Biochemist: Which surface does this antibody Fv cover on our target, the Bacteroidota ATP synthase F1 complex delta/epsilon subunit N-terminal domain-containing protein? Numbering is sequential along each chain.

Target: MKLEIISPEKTYFKGDVDSVTLPGILGPFQILNNHAPLISLLTKGLIEFSTNGHIKEMKISDGFVEVSNNNITVCIDPIKKKVKLDE

Starting Fv: VH: QVQLVQSGAEVKKPGSSVKVSCKASGYTFGFYAISWVRQAPGQGLEYLGIIFVMIKTINYNEKFKGRVTITADKSTSTAYMELSSLRSEDTAVYYCARINLRRSSPYYGFEVWGQGTMVTVSS VL: DVVMTQSPLSLPVTLGQPASISCRSSQSLLYSFQVIILYWFQQRPGQSPRRLIYEVSKRDSGVPDRFSGSGSGTDFTLKISRVEAEDVGVYYCMQFNFYQSTFGQGTKLEIK

This is the structural model for those sequences.
Amino acid sequence: MKLEIISPEKTYFKGDVDSVTLPGILGPFQILNNHAPLISLLTKGLIEFSTNGHIKEMKISDGFVEVSNNNITVCIDPIKKKVKLDE
Amino acid sequence: QVQLVQSGAEVKKPGSSVKVSCKASGYTFGFYAISWVRQAPGQGLEYLGIIFVMIKTINYNEKFKGRVTITADKSTSTAYMELSSLRSEDTAVYYCARINLRRSSPYYGFEVWGQGTMVTVSS
Amino acid sequence: DVVMTQSPLSLPVTLGQPASISCRSSQSLLYSFQVIILYWFQQRPGQSPRRLIYEVSKRDSGVPDRFSGSGSGTDFTLKISRVEAEDVGVYYCMQFNFYQSTFGQGTKLEIK
């Protein structure tokens, strides 16, 4: 599978992975090879992914994922300080 | 302030095309989707499609069978909807609306609408 | 293709009385991304649609508490506990599933 983790401003990861675990609204869920097509919202939590035998982690505040044809695109809003006044 | 500002009214002949713009301001354009909805005079709301700007995924209402083209330009924060092979029944107000993809946001999807663009198709 | 069916299509109401609008989906909305994404919109004459309710029952900021949404599965309801003159307009339910969204036909609310 190919994983890309992006925001409007930058790419945080791009590469081959064996698995991805994502912080879903109803709890963590995992994407493995040949997963059905999916667009889903993500919540605050941890992205975990396995690449070349190593586990990597990334903290996020929210985002969404698209899964299609073994391509996983995760769009994130990285952990940030409070937004500007009167949010 | 979050705003969607659409292009002005248009009068078109049958068989021609129209392209409506929707310029976004007051937020990070790429992190949101834009949907297009129309309303014929005296009729209800009808979904046309959606563009997920950052991943460039586009989903269309199948009813329009390739007559609708939705695009976005991140550099100008503008979404576009083009409707081809116009017919009299395409006379409608065309709206864009923002889709917030953030689960933690209090205004989750369709919370901001453009002012609408009247498209009149007349022989 | 999910079809949304509203009832009634025309709703004359005496000022100060309650109103209830039904919306039925042709398929259960329960497993659309494990979240029911159902909205209610108000469209006042000559205006763009305004979102009132999101996620079945959550009111938008600035929406009076006389508006409430409920339902699950295939059956959804918008209630107005006391209709005011400013509530005149057309009300739409909509399901959103990121691939295809569909509106109900609309319910025209009028003061009789």
């Amino acid at each position: 599978m190919k994983l890309e983790i992006i925001s409007p401003e930058k790419t945080y990861f791009k590469g081959d992975v064996d698995s991805v675990t994502l912080p879903g609204i109803l709890g963590p869920f995992q994407i493995l090879n040949n997963h059905a097509p999916l667009i889903s919202l993500l919540t605050k939590g941890l992205i975990e992914f396995s690449t070349n035998g190593h586990i990597k982690e990334m903290k996020i505040s929210d985002g969404f994922v698209e899964v299609s044809n073994n391509n996983i695109t995760v769009c994130i809003d990285p952990i940030k300080k409070k937004v500007k006044l009167d949010e | 302030q979050v705003q969607l500002v659409q292009s002005g009214a248009e009068v078109k002949k049958p068989g021609s095309s129209v392209k409506v713009s929707c310029k976004a301001s007051g937020y990070t354009f790429g992190f949101y989707a834009i949907s297009w909805v129309r309303q014929a005079p005296g009729q209800g709301l009808e979904y046309l499609g959606i563009i997920f700007v950052m991943i460039k995924t586009i989903n269309y209402n199948e009813k329009f069978k390739g007559r609708v083209t939705i695009t976005a330009d991140k550099s100008t924060s503008t979404a576009y909807m083009e409707l081809s092979s116009l017919r009299s029944e395409d006379t409608a107000v065309y709206y864009c609306a923002r889709i917030n993809l953030r689960r933690s946001s209090p205004y989750y999807g369709f919370e901001v609408w453009g002012q609408g663009t009247m498209v009149t198709v007349s022989s | 293709d999910v079809v949304m069916t509203q009832s009634p299509l025309s709703l004359p109401v005496t000022l100060g009385q309650p109103a209830s609008i039904s919306c039925r989906s042709s398929q259960s909305l329960l497993y659309s991304f494990q979240v029911i994404i159902l909205y209610w919109f108000q469209q006042r004459p000559g205006q763009s649609p305004r979102r009132l309710i999101y996620e079945v029952s959550k009111r938008d900021s600035g929406v009076p508490d006389r508006f409430s949404g409920s339902g699950s599965g295939t059956d959804f309801t918008l209630k107005i506990s006391r209709v005011e003159a400013e509530d005149v307009g057309v009300y739409y339910c909509m399901q959103f599933n990121f691939y295809q969204s569909t509106f109900g036909q609309g319910t025209k609310l009028e003061i009789k």

Structural biologist: It covers mostly strands, where hydrophobic I39, L41 and F64 lie alongside acidic D62, E66 and D77. The complexes are models, so structures and binding outcomes alike are computed rather than measured.

Biochemist: VH F52 touches target I39, and VL V35 touches target I25. How does a candidate with VH F52W and VL V35T fare?

Structural biologist: It probably matches the start, which stays our baseline. Tryptophan adds target F64, but threonine only grazes I25 and VL Y99 loses a hydrogen bond. Gains and losses may cancel.

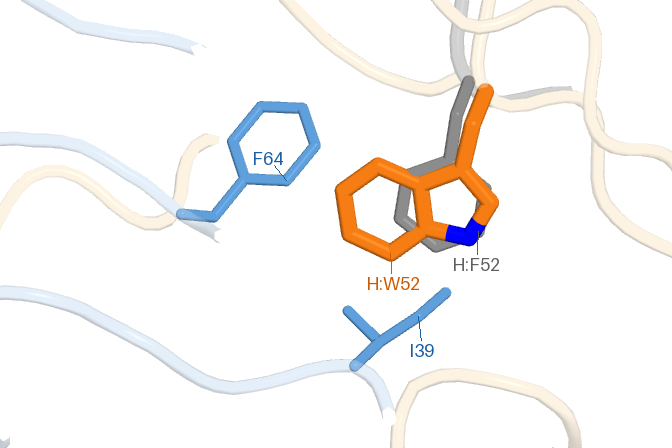
VH F52W beside target I39 and F64, with the old side chain gray, the new orange and the target blue. In every panel, a dashed line is a polar contact in that particular model; the description keeps to bonds found in a majority of the models.

Biochemist: VL Q34 brushes target L26. How does the Q34I candidate bind?

Structural biologist: About as the baseline does, by prediction, so glutamine stays. Isoleucine finds no lasting contact, apparently leaving its hydrophobic surface unused.

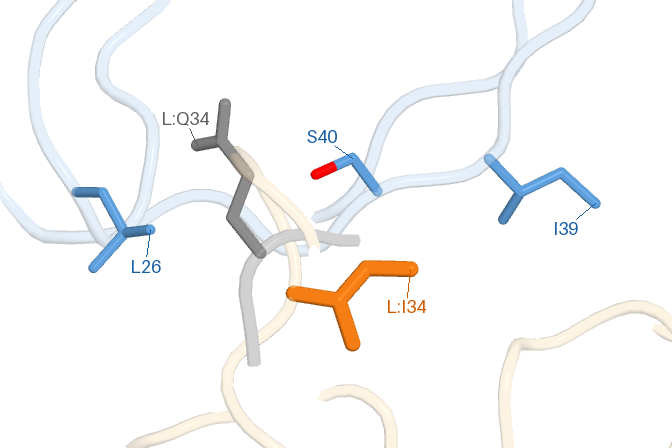
VL Q34I with target L26, I39 and S40.

Biochemist: VH F31 lies against target P8, C75, I76 and D77, and VL F98 against target I39 and L41. Do VH F31V and VL F98V raise affinity?

Structural biologist: No, predicted affinity falls. The complex is too uncertain to read contacts from. Valine may be too short to replace a ring, but neither mutation is isolated.

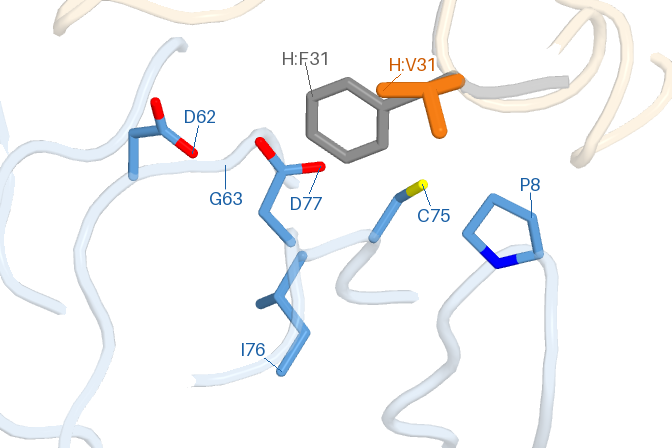
VH F31V with target residues including P8, C75 and D77.

Biochemist: What about VH F29S with VL V35P? That phenylalanine has no stable target contact, while the valine meets target I25.

Structural biologist: This candidate probably outperforms the baseline by a wide margin, and replaces it. Proline touches target I25 and L26, VL Q34 gains a hydrogen bond to target S40, and VH F31 reaches target F64. Proline may stiffen the loop in a useful shape, though the serine, still without a contact, could help indirectly.

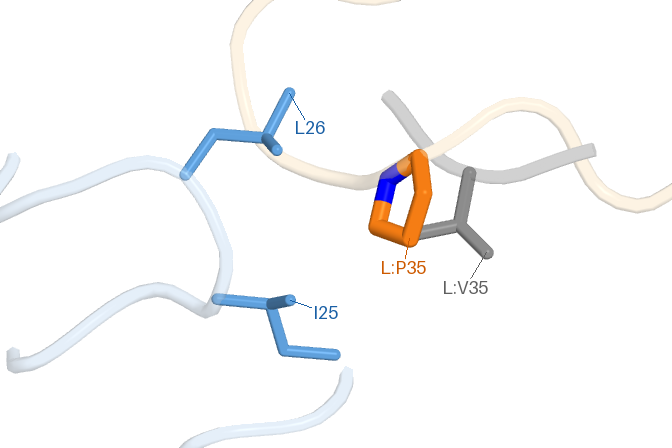
VL V35P with target I25 and L26.

Biochemist: How does VH F52N bind, replacing the ring against target I39?

Structural biologist: Far more weakly than the baseline, according to the prediction. Asparagine contacts target F64 instead, and VH L101 loses target L41. A small polar amide probably suits this hydrophobic patch poorly.

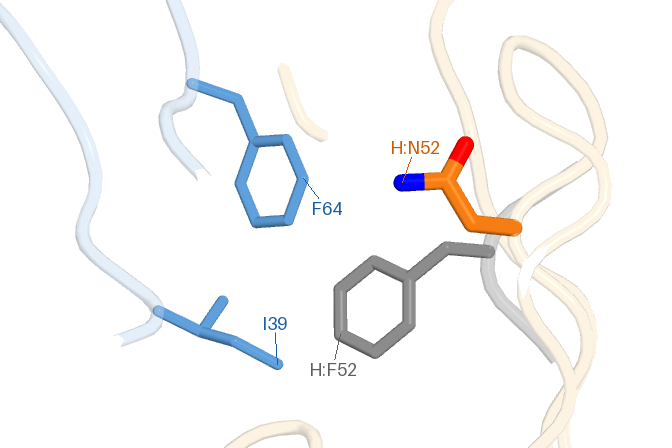
VH F52N with target I39 and F64.

Biochemist: VH R102 forms a salt bridge with target D77, and VL Y99 hydrogen-bonds to the backbone of target L38 and I39. Does affinity rise with VH R102A and VL Y99N?

Structural biologist: No, it is predicted to drop. Alanine touches target D62 but cannot pair charges, asparagine disengages, and VL Q34 loses its bond to target S40. Either mutation could be responsible.

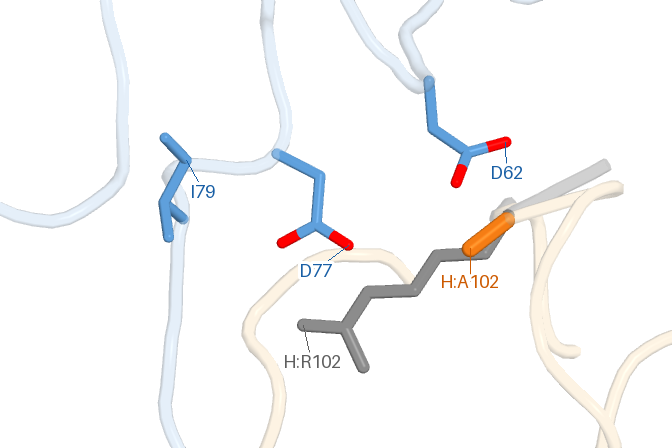
VH R102A with target D62, D77 and I79.

Biochemist: Back at the ring on target I39, how does VH F52L compare?

Structural biologist: It probably matches the baseline, so phenylalanine stays. Leucine shifts to target F64 just as asparagine does, suggesting that hydrophobic character matters more here than the particular I39 contact.

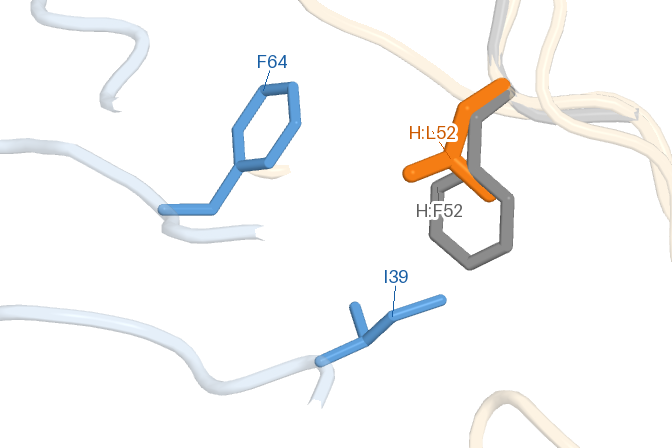
VH F52L with target I39 and F64.

Biochemist: VH L101 rests on target L41 and F64, while VH R102 pairs with target D77. Describe binding with L101F and R102T together.

Structural biologist: It is predicted to be weaker. Phenylalanine keeps leucine's partners, but threonine merely skims target D62, and VH M54 loses target I6 and S7. The missing salt bridge is a plausible cause, although the bulkier ring may contribute.

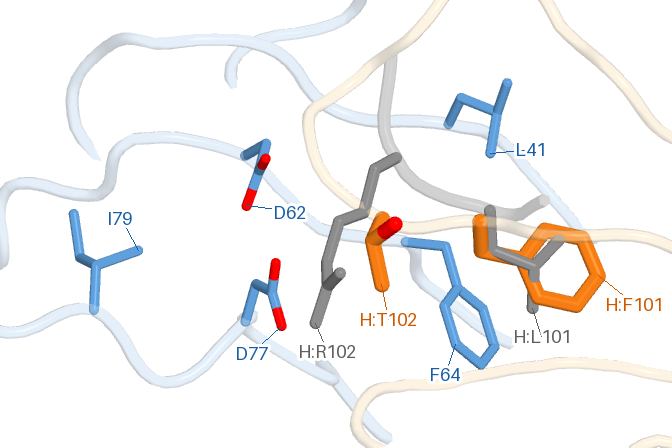
VH L101F and R102T with target L41, D62, F64, D77 and I79.

Biochemist: VH T57 touches and hydrogen-bonds to target E66. Is T57S, combined with VH F52Y at the target I39 contact, a gain in affinity?

Structural biologist: No, computed affinity is about unchanged, and neither is kept. Tyrosine retains I39 and serine still bonds to E66, so the essential chemistry seems preserved, though VL Q34 loses its bond to target S40.

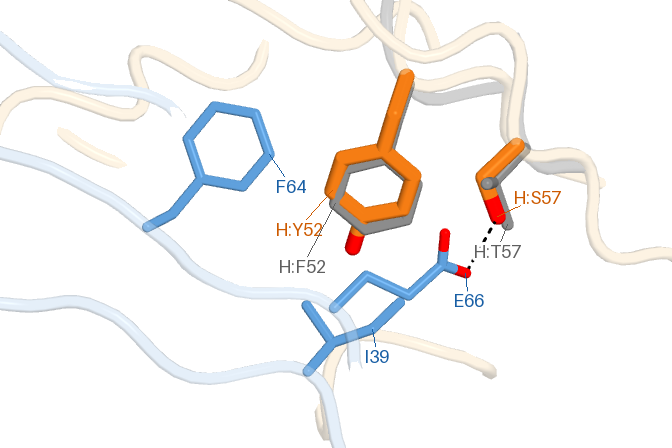
VH T57S and F52Y with target I39, F64 and E66.

Biochemist: VH R103 leans on target I25, and its backbone hydrogen-bonds to target D62. How does R103Y affect the binder?

Structural biologist: It probably outperforms the baseline and is carried forward. Tyrosine spans target I25 and L41, where an aromatic ring plausibly fits better than a flexible, charged side chain.

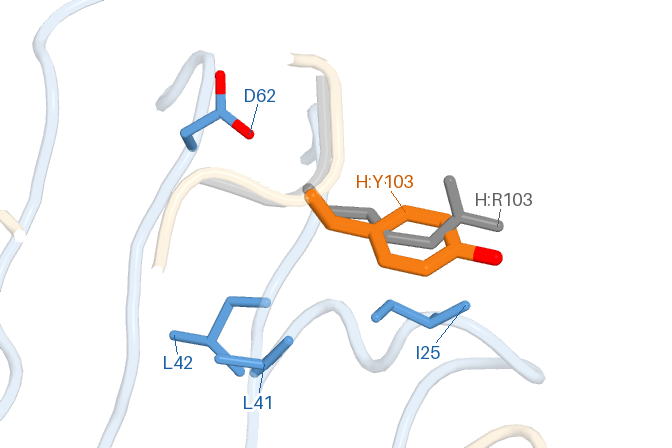
VH R103Y with target I25, L41, L42 and D62.

Biochemist: How does the Fv bind when VH Y103N swaps that ring on target I25 and L41 for an amide?

Structural biologist: More weakly, in the prediction. Asparagine keeps I25 and hydrogen-bonds to target T43, but gives up L41, while VH S104 loses a bond to target D62. The new polar contact apparently cannot repay those losses.

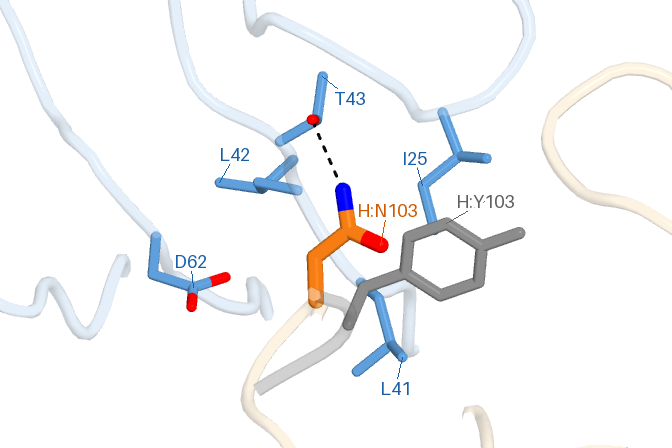
VH Y103N with target I25, L41, L42, T43 and D62.

Biochemist: VL Y99 covers target I39 and bonds to the backbone there and at L38. Does Y99I improve affinity?

Structural biologist: No, expected affinity is about level, so tyrosine stays. Isoleucine only grazes target P37 and I39, and the contacts don't explain why losing those bonds costs so little.

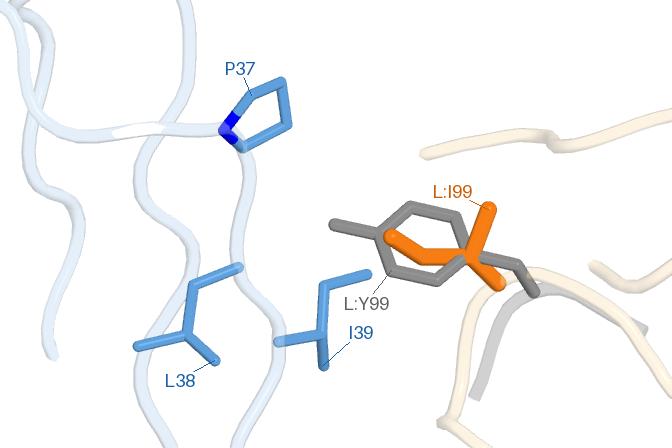
VL Y99I with target P37, L38 and I39.

Biochemist: VH N100 just reaches target E87, and VH P106 has no consistent target partner. How do N100K and P106W fare together?

Structural biologist: The candidate probably underperforms the baseline. Neither new residue engages the target steadily, and VH M54 loses target I6 and S7. The cause may be indirect, perhaps a changed loop shape.

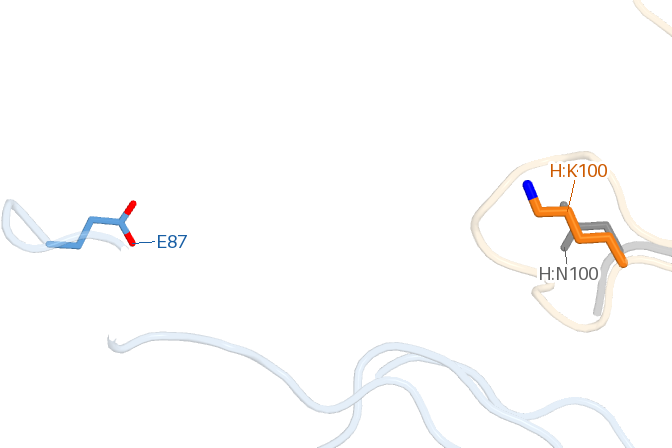
VH N100K with target E87.

Biochemist: VH F31 now contacts target P8, G63, F64, C75, I76 and D77, while VL Y31 brushes target L26. Describe binding with VH F31M and VL Y31D.

Structural biologist: It is predicted to be tighter, making this the baseline. Methionine keeps only G63, F64 and C75, and aspartate still skims L26. A flexible side chain might settle more comfortably, but the contacts neither explain the gain nor assign it to one mutation.

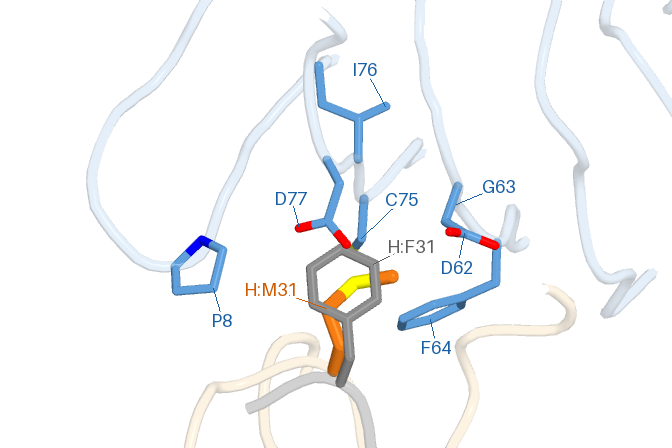
VH F31M with target residues including G63, F64 and C75.

Biochemist: VH M31 sits on target G63, F64 and C75, and VH I55 on target F64, E66 and T73. Do M31F and I55E increase affinity?

Structural biologist: No, predicted affinity falls sharply. The restored ring touches more of the target, but glutamate, while keeping F64, puts negative charge beside E66. Repulsion is a likely cause, though reversing the methionine mutation may also cost something.

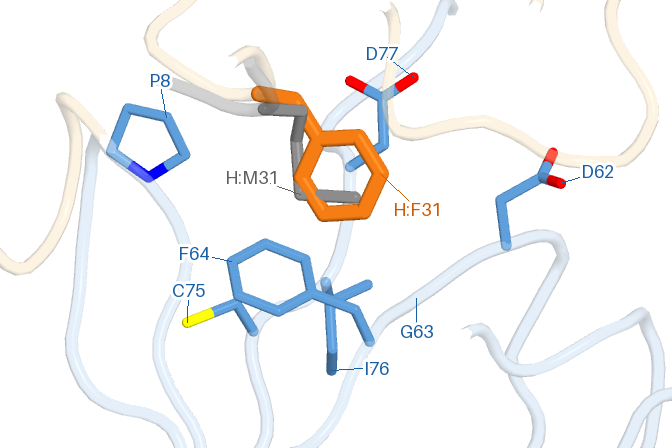
VH M31F with target residues including G63, F64, C75 and D77.

Biochemist: VL F33 nestles against target F29 and L38. How does F33M compare?

Structural biologist: It probably matches the baseline, which stands. Methionine keeps both partners, suggesting that an aromatic ring is optional here.

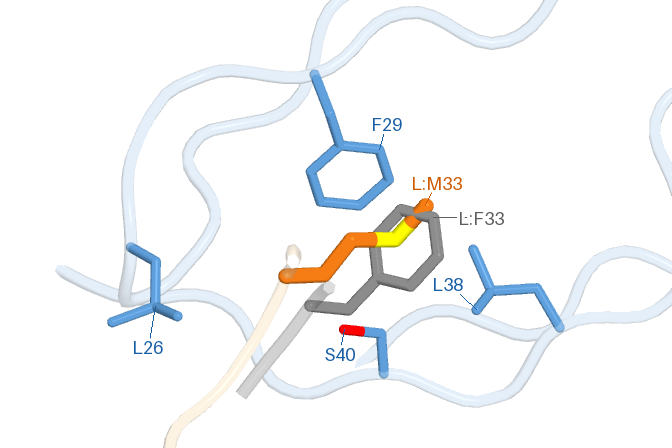
VL F33M with target L26, F29, L38 and S40.

Biochemist: Which candidate is best overall?

Structural biologist: The one carrying VH F29S, F31M and R103Y with VL Y31D and V35P. It is predicted to bind far better than the start, with a confidently modelled interface.

Its sequence: VH: QVQLVQSGAEVKKPGSSVKVSCKASGYTSGMYAISWVRQAPGQGLEYLGIIFVMIKTINYNEKFKGRVTITADKSTSTAYMELSSLRSEDTAVYYCARINLRYSSPYYGFEVWGQGTMVTVSS VL: DVVMTQSPLSLPVTLGQPASISCRSSQSLLDSFQPIILYWFQQRPGQSPRRLIYEVSKRDSGVPDRFSGSGSGTDFTLKISRVEAEDVGVYYCMQFNFYQSTFGQGTKLEIK

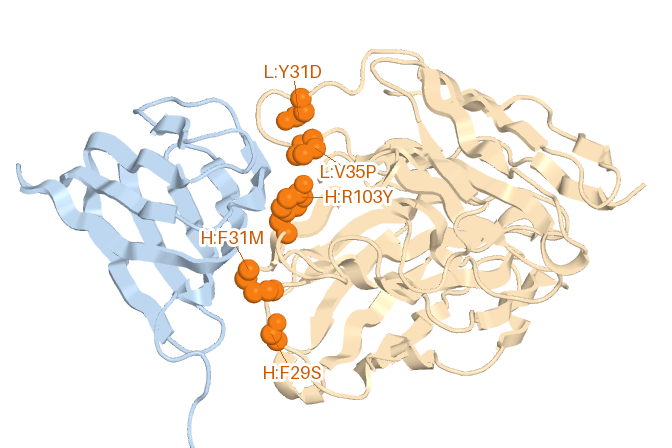
The whole complex, with the target pale blue, the Fv pale orange and side chains differing from the start as orange spheres.

Biochemist: What does this target want from a binder?

Structural biologist: The predictions favor broad hydrophobic coverage. VH M31, I55 and L101 surround target F64, VH M54 covers target I6 through P8, and VL F98 spans target I39 and L41. VH 52 and VL 33 accept either aromatic or aliphatic bulk, while VH 103 prefers tyrosine to arginine or asparagine. VL P35 against target I25 and L26 looks favorable, although it, like VH M31, arrives with a second mutation.

They also favor partners for the target's acids: positive VH R102 for D77, and hydroxyls at VH 57 for E66 and VH 104 for D62. They argue against asparagine at VH 52 and, less certainly because the mutations are paired, against negative charge at VH 55, removing VH R102, shrinking both VH 31 and VL 98 to valine, or combining VH N100K with P106W.